Fitting a nanobody to a phenylalanine-centred site on a secreted bacterial protein

One loop phenylalanine does much to define this site: the binder meets it from several directions, while the strands beside it offer tryptophans and open backbone. It belongs to a secreted protein from the bacterial family Pseudonocardiaceae, and the binder is a nanobody. Everything here, structures and outcomes alike, is computed rather than measured, so whether any design really binds is unknown.

Target sequence: MRKAIMRGVTTTAVVGSMLALSPQIALAGGNSCYSPTATACNLNASGFPGNDLHVDADVHGSGTGKWGVVINGRLACGETLFDAAAPPQSWTCKFMPAGNVHAYVIGPQGPVSLTVRW

Starting nanobody sequence: QVKLEESGGGSVQTGGSLRLTCAASGRLSSKYNMGWFRQAPGKEREFVSGINLRFGITGYADSVKGRFTISRDNAKNTVDLQMNSLKPEDTAIYYCAAFHRAIKRGSSLYYDYWGQGTQVTVSS

Predicted starting complex, target first:
């Protein structure tokens, strides 16, 4: 007699779908990038209204990571250097122009992650 | 090395106006914003207004929005705060500051460069 009770059977399909549809209405805008093996990633986000832009970044290995934010083709925040071995860190860029955001993170070793949010 | 020096403080009646000027000696990196903070008696120092020196983008605390205007003069290396419709609750020491555009969470980067402050007193 097989164990018909699978711990994640109904949970897997339903939970996975519901987690993907989380109703986080408070997320006004932004984007993320992640690479498990590369040493860099970048993202684009449109509709940034200006002023405060929040940045989260992480890289791995020893040495220096860096991130930058480009708005409408011009570097608007950063480049910011940080310790690659540190846990994930966050910054706020103040008094930013509105527009289309392009942002990037580079480190000595993956995984790398970057989030911009507003 | 950069030094910031405030001027234009003084006493004024409710409804009056004052213009503060912050002069920077030396060159600020393009990584800095400039702005004004104030400290009222018995309160913590609070943000008033700031300006992005590269793009000219301005920001204001809600308590001063519509009454105060920040501006810059790149040729004179100055930043001004025009304060109109002053109220007794605007009484404070006003500090000019230069602070990093990217502020790390939990960092005290707003201390990079501070002026010595100028007193503004608004009487009833």
């Amino acid at each position: 007699m097989r164990k018909a009770i699978m711990r994640g059977v109904t949970t897997t399909a339903v939970v996975g779908s519901m987690l993907a549809l989380s109703p986080q209405i408070a997320l006004a805008g932004g984007n993320s990038c992640y690479s498990p093996t590369a040493t860099a990633c970048n993202l684009n986000a449109s509709g940034f209204p200006g002023n405060d832009l929040h940045v989260d970044a992480d890289v791995h290995g020893s040495g220096t990571g860096k991130w930058g934010v480009v708005i409408n083709g011009r570097l608007a925040c950063g480049e910011t250097l940080f310790d690659a071995a540190a846990p994930p860190q966050s910054w706020t860029c103040k008094f930013m122009p509105a527009g289309n955001v392009h942002a990037y993170v580079i480190g000595p070793q993956g995984p790398v992650s970057l989030t911009v949010r507003w | 090395q950069v030094k910031l020096e405030e001027s234009g403080g003084g006493s004024v009646q409710t409804g009056g106006s004052l213009r503060l000027t912050c002069a920077a000696s030396g060159r600020l990196s393009s990584k800095y914003n400039m702005g004004w903070f104030r400290q009222a008696p018995g309160k913590e120092r609070e943000f008033v207004s700031g300006i992005n020196l590269r793009f000219g983008i301005t920001g204001y605390a809600d308590s001063v929005k519509g009454r105060f205007t920040i501006s810059r003069d790149n040729a004179k290396n100055t930043v001004d705060l025009q304060m109109n419709s002053l109220k007794p609750e605007d009484t404070a020491i006003y500090y000019c500051a230069a602070f990093h555009r990217a502020i790390k969470r939990g960092s005290s980067l707003y201390y990079d460069y501070w002026g010595q402050g100028t007193q503004v007193t608004v009487s009833s």

Numbering simply runs along each chain as shown. The phenylalanine is the target's F95. In the starting model, the binder's N33, F47, N52, I57 and F99 all touch it. Binder F55 covers target R74, A76 and P97, and the side chain of binder R54 hydrogen-bonds to the backbone of target L75. In the third binding loop, I103 and R105 pair backbone to backbone with target T92 and S90, R101 does the same with target K94, A102 rests on target W67, and K104 reaches target Q89 and W91. This is the first working design; each variant below is compared with the working design of its moment.

What happens when the mutations N to L at position 52, in the second binding loop, and I to Y at position 103, in the third, are made together?

Result: Predicted binding is far weaker, and the working design stays. N52 had bonded through its side chain to the backbone of target F95 while also touching its ring; I103 had paired with T92 and covered K94. The model gives no trustworthy placement for either replacement. Leucine cannot make N52's side-chain hydrogen bond, a likely part of the loss, but the two mutations are not separated.

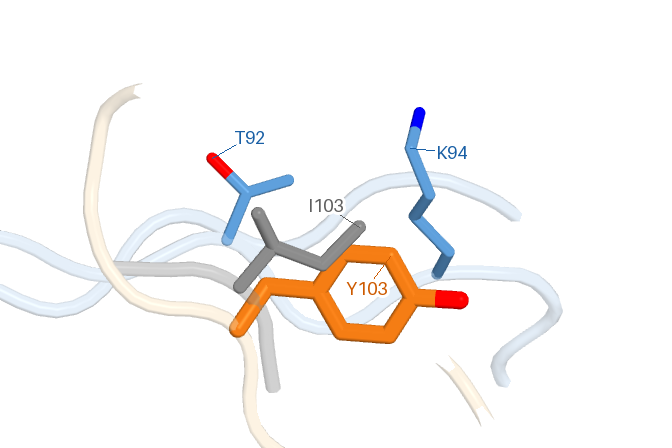
Close-up of the I to Y mutation at position 103, with the old side chain gray, the new one orange, and target residues T92 and K94 blue. Dashes in these pictures mark polar contacts in a single prediction; the text follows the consensus of the predictions, so the two can differ.

Now take R to Q at position 54, in the second loop, with R to N at position 101, in the third. How does this variant compare?

Result: It is predicted to bind far more tightly and becomes the working design. Q54 keeps the side-chain bond to the backbone of target L75. N101 keeps the backbone pairing with K94, adds a side-chain bond to the backbone of A76, and touches M96. N33 loses its bond to the backbone of K94. Both mutations remove positive charge from a surface that includes target R74 and K94, which may help; their shares are unknown.

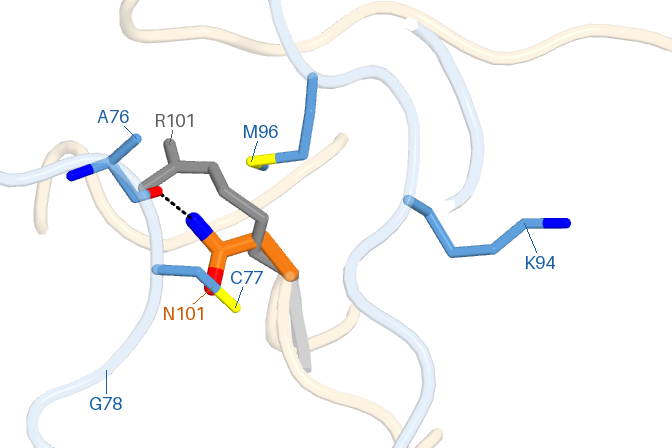
Close-up of the R to N mutation at position 101, with target residues A76, C77, G78, K94 and M96.

Suppose G becomes Y at position 50, at the start of the second loop, and K becomes V at position 104, in the third. Is the pair an improvement?

Result: The predicted effect is strongly negative, so neither mutation is kept. G50 had only grazed target F95, whereas K104 had bonded to Q89 and lain against W91. Neither new side chain is placed with confidence. Valine lacks the polar group that K104 used on Q89, which probably costs something, though the tyrosine may matter as much.

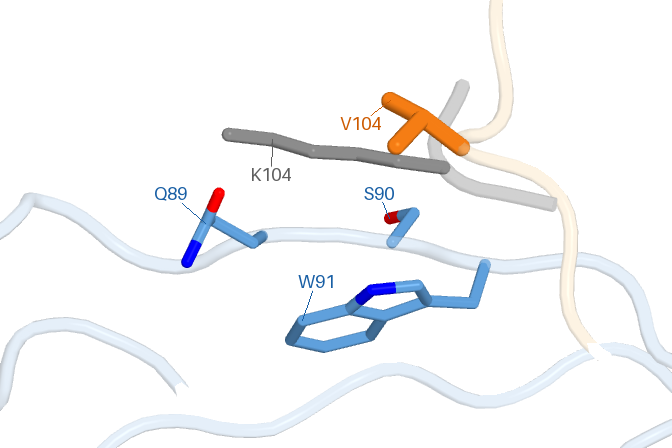
Close-up of the K to V mutation at position 104, with target residues Q89, S90 and W91.

Four mutations come together next: N to Q at position 33, G to K at position 50, N to D at position 52 and A to V at position 102. Where does this variant land?

Result: Predicted binding is much weaker, and the working design is unchanged. The whole pose shifts. Q33 and D52 lose their hold on the target, Q54 drops its bond to L75, and F55 leaves A76 and P97. There are gains too: K50 bonds to the backbone of F95 and touches its ring, framework F37 reaches F95, and V102 spreads over W67, C77 and W91. The gains evidently do not compensate, and no single mutation can be blamed.

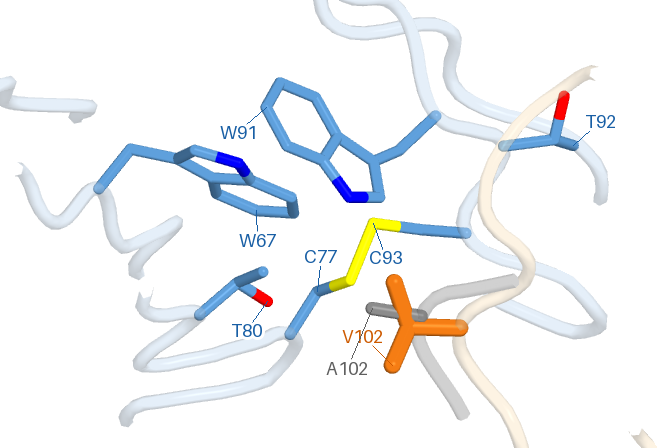
Close-up of the A to V mutation at position 102, with target residues W67, C77, T80, W91, T92 and C93.

At position 57, in the second loop, what does the single mutation I to V do?

Result: The variant is predicted to bind more tightly, and it is carried forward. I57 had touched target F95 and P97; V57 touches both and M96 as well. Valine is slightly smaller and still greasy, so it may simply settle better among these nonpolar neighbours.

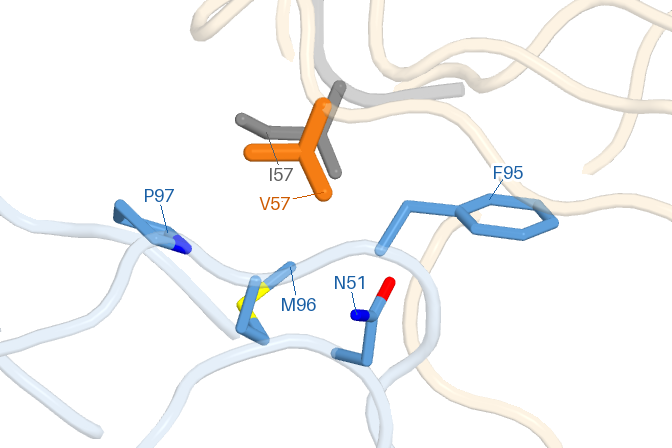
Close-up of the I to V mutation at position 57, with target residues N51, F95, M96 and P97.

The same position can be tested again: V to L at 57. Does another aliphatic side chain serve as well?

Result: No; predicted binding is far weaker, and V57 stays. L57 still touches F95, M96 and P97, exactly the residues V57 touched. The contacts therefore do not explain the drop. They show only that reaching the right neighbours is not enough.

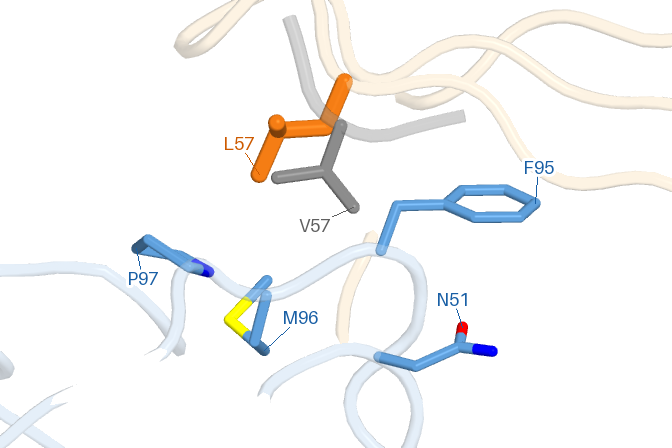
Close-up of the V to L mutation at position 57, with target residues N51, F95, M96 and P97.

In the first binding loop, S becomes D at position 30. Does the added negative charge matter?

Result: Predicted binding is essentially unchanged, and the working design is kept. Neither S30 nor D30 holds any steady contact with the target, which fits the flat outcome.

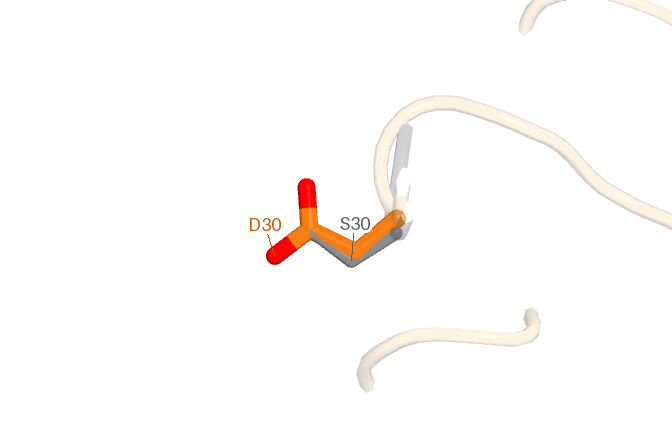
Close-up of the S to D mutation at position 30, where no target residue is close enough to be drawn.

Consider two second-loop mutations at once, N to I at position 52 and V to Y at position 57. What is the outcome?

Result: The variant is predicted to bind far more weakly and is set aside. N52 had bonded to the backbone of F95, and V57 had nestled against F95, M96 and P97; the model places neither replacement reliably. Isoleucine cannot replace the asparagine's side-chain hydrogen bond, a plausible contributor, but the bulky tyrosine arrived at the same time.

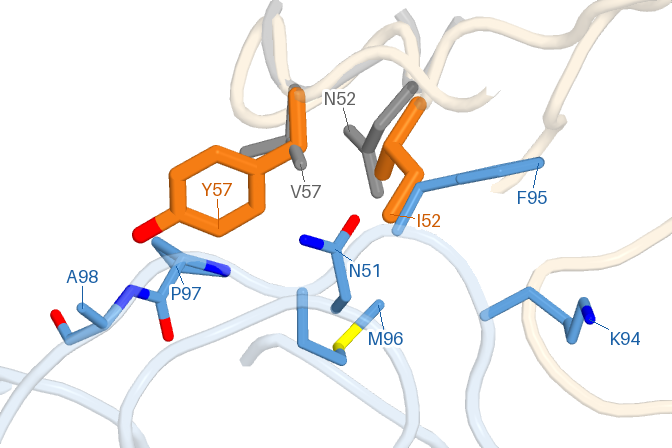
Close-up of the V to Y mutation at position 57 and the N to I mutation at position 52, the variant laid onto the earlier design's pose, with target residues N51, K94, F95, M96, P97 and A98.

What if K becomes S at position 31, in the first loop?

Result: There is no real change in predicted binding, and K31 remains. In the working design its side chain bonds to the backbone of target G78, while S31 makes no steady contact. That bond seems to be worth little here.

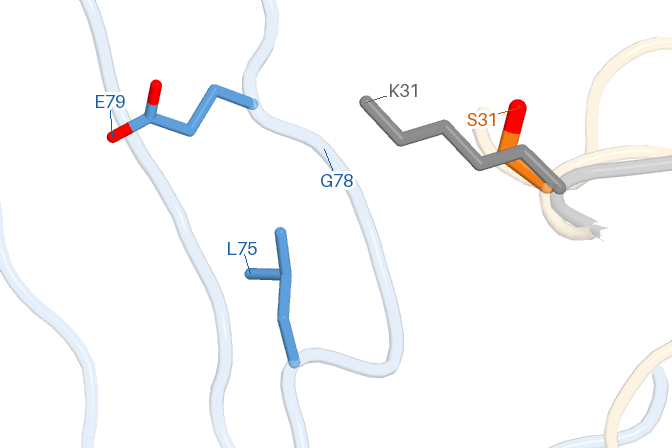
Close-up of the K to S mutation at position 31, with target residues L75, G78 and E79.

A broader variant joins F to V at position 55, V to I at position 57 and G to F at position 59, all in the second loop, with F to M at position 99 in the third. Does the reshaped surface help?

Result: Predicted binding is weaker, and all four mutations are dropped. V55 still touches R74, A76 and P97, and its backbone bonds to R74. I57, however, keeps only P97. F59 gains N51 and F95, and M99 covers K94 and F95. Elsewhere, K31 bonds to the backbone of E79 and N33 to that of K94, while Q54 trades its bond to L75 for simple contact and N101 leaves M96. Gains and losses are mixed, and the cause cannot be isolated.

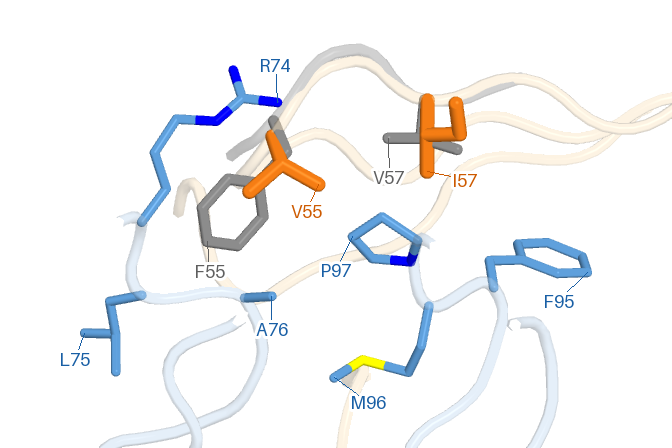
Close-up of the F to V mutation at position 55 and the V to I mutation at position 57, the old binder laid onto the new pose, with target residues R74, L75, A76, F95, M96 and P97.

Next, G to Q at position 50 is paired with F to A at position 55. Which way does the prediction move?

Result: It moves sharply down, and the working design stands. Q50 gains contact with F95, but A55 no longer reaches R74. N33 and N52 come off the F95 ring, and Q54 loses its bond to L75, despite new bonds from K31 to the backbone of E79 and N52 to that of K94. Alanine offers far less surface than phenylalanine, a likely part of the loss, although Q50 may share the blame.

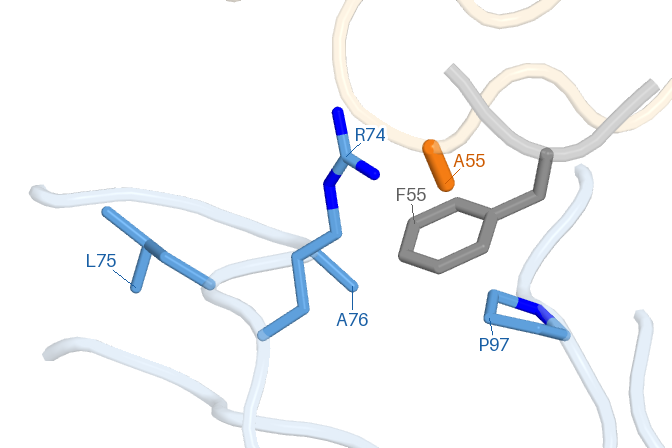
Close-up of the F to A mutation at position 55, with target residues R74, L75, A76 and P97.

Position 50 can also be examined alone, with G to L. Does a greasy side chain beside the phenylalanine pay off?

Result: The predicted effect is strongly negative, and G50 is retained. L50 does lie against F95, and F99 gains contact with K94, so the contacts alone would suggest the opposite. Perhaps there is no room here for a larger side chain.

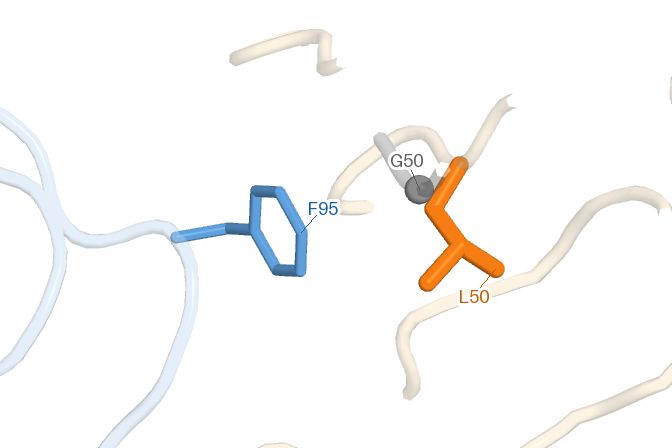
Close-up of the G to L mutation at position 50, with target residue F95.

In the third loop, N becomes S at position 101 and K becomes Y at position 104. How does the pair fare?

Result: It is predicted to bind more weakly and is not adopted. S101 keeps the backbone pairing with K94 but loses the bond to the backbone of A76 and the contacts with C77 and M96. Y104 still covers Q89 and W91 without the bond to Q89. Serine's shorter side chain probably reaches less of the target; how the loss divides between the positions is unknown.

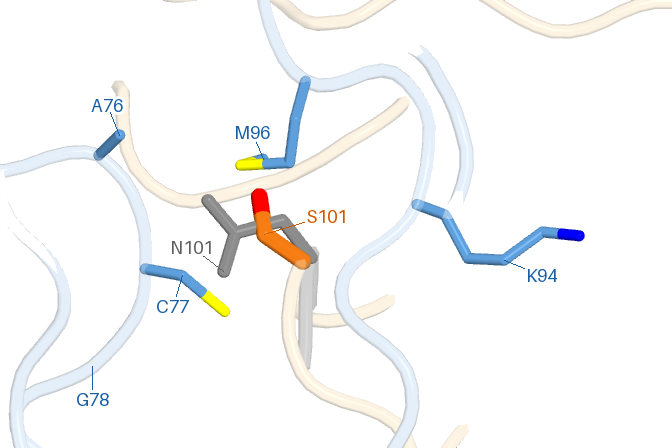
Close-up of the N to S mutation at position 101, with target residues A76, C77, G78, K94 and M96.

Can the second loop take aromatic bulk, with V to W at position 57 and T to Y at position 58?

Result: Predicted binding is far weaker, and both mutations are rejected. V57 had fitted against F95, M96 and P97, and T58 had only skimmed N51 and F95. Neither aromatic residue is placed with confidence. Their size may be the problem, but the variant does not show which one matters more.

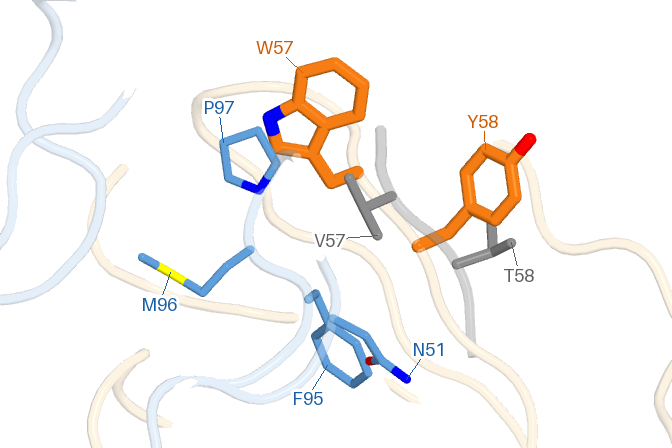
Close-up of the V to W mutation at position 57 and the T to Y mutation at position 58, with target residues N51, F95, M96 and P97.

What about the other extreme, V to G at position 57?

Result: This variant too is predicted to bind far more weakly, so V57 stays. G57 merely brushes F95 and loses M96 and P97. With no side chain, glycine leaves these nonpolar neighbours uncovered, a likely reason for the drop.

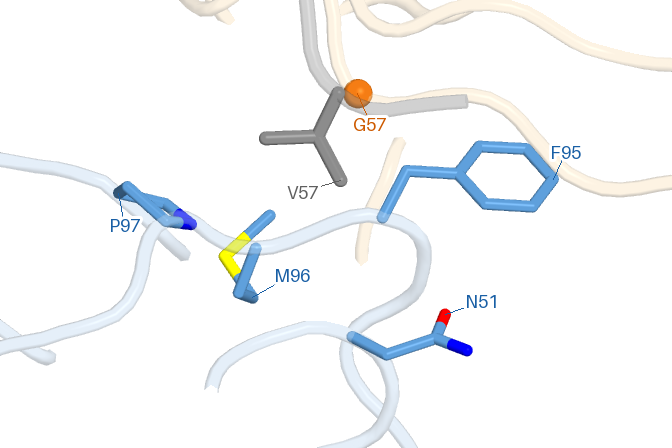
Close-up of the V to G mutation at position 57, with target residues N51, F95, M96 and P97.

One more combination: N to V at position 33, A to V at position 102, S to P at position 108 and Y to P at position 111, the last three in the third loop. What does it do?

Result: Predicted binding is stronger, and the variant becomes the working design. V33 still touches F95, V102 adds W91 to its contact with W67, and N52 gains a bond to the backbone of K94. F99 leaves F95, and N101 gives up its bond to A76. Positions 108 and 111 touch nothing steadily before or after. The extra nonpolar surface at 102 may help, but the four mutations are not separated.

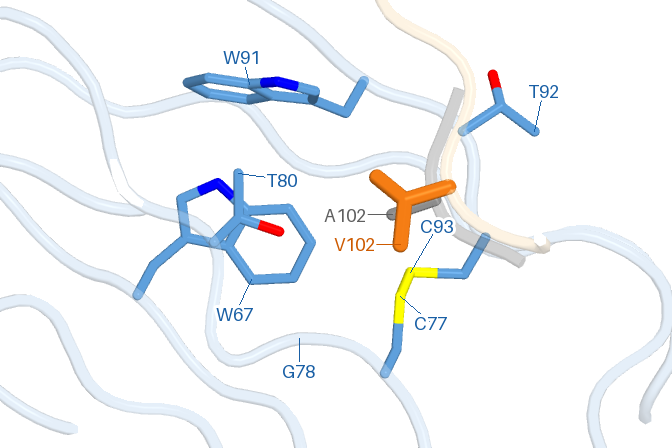
Close-up of the A to V mutation at position 102, with target residues W67, C77, G78, T80, W91, T92 and C93.

This is the best design overall, predicted to bind far more tightly than the start. It carries V33, Q54, V57, N101, V102, P108 and P111.

Final nanobody sequence: QVKLEESGGGSVQTGGSLRLTCAASGRLSSKYVMGWFRQAPGKEREFVSGINLQFGVTGYADSVKGRFTISRDNAKNTVDLQMNSLKPEDTAIYYCAAFHNVIKRGSPLYPDYWGQGTQVTVSS

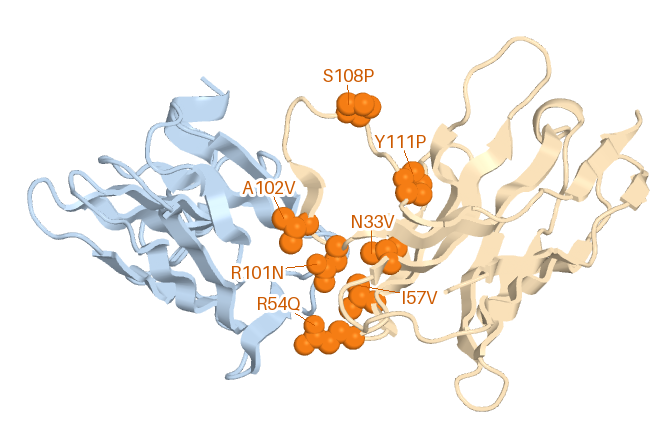
The whole final complex, target pale blue and binder pale orange, with the side chains that differ from the start shown as orange spheres.

What does this target want from a binder? The predictions favor a compact, nonpolar side chain at position 57, against target F95, M96 and P97. Valine does best; isoleucine served in the starting design, while leucine and glycine each fail alone. Tryptophan and tyrosine also fail, but only in company. Position 50 favors glycine: leucine alone is strongly unfavorable, and every larger residue tried there sits in a losing variant.

Other lessons are less certain because mutations came together. Asparagine at 52, with its side-chain bond to the target backbone, looks worth keeping, since leucine, isoleucine and aspartate all appear in much weaker variants. Phenylalanine at 55 covers R74, A76 and P97, and its smaller replacements appear only in losing sets. At 104, lysine joins a bond to Q89 with contact on W91; valine and tyrosine lose that bond in variants that do worse. Neutral glutamine at 54 and asparagine at 101 arrived together in a large gain, so both merit keeping. Valine at 33 and 102 belongs to a winning set, though valine at 102 also appears in a losing one. Positions 30 and 31 seem tolerant of the changes tried. Above all, the predictions advise against judging a mutation by added contact alone: leucine at 50 gains contact, leucine at 57 keeps it, and both fare far worse.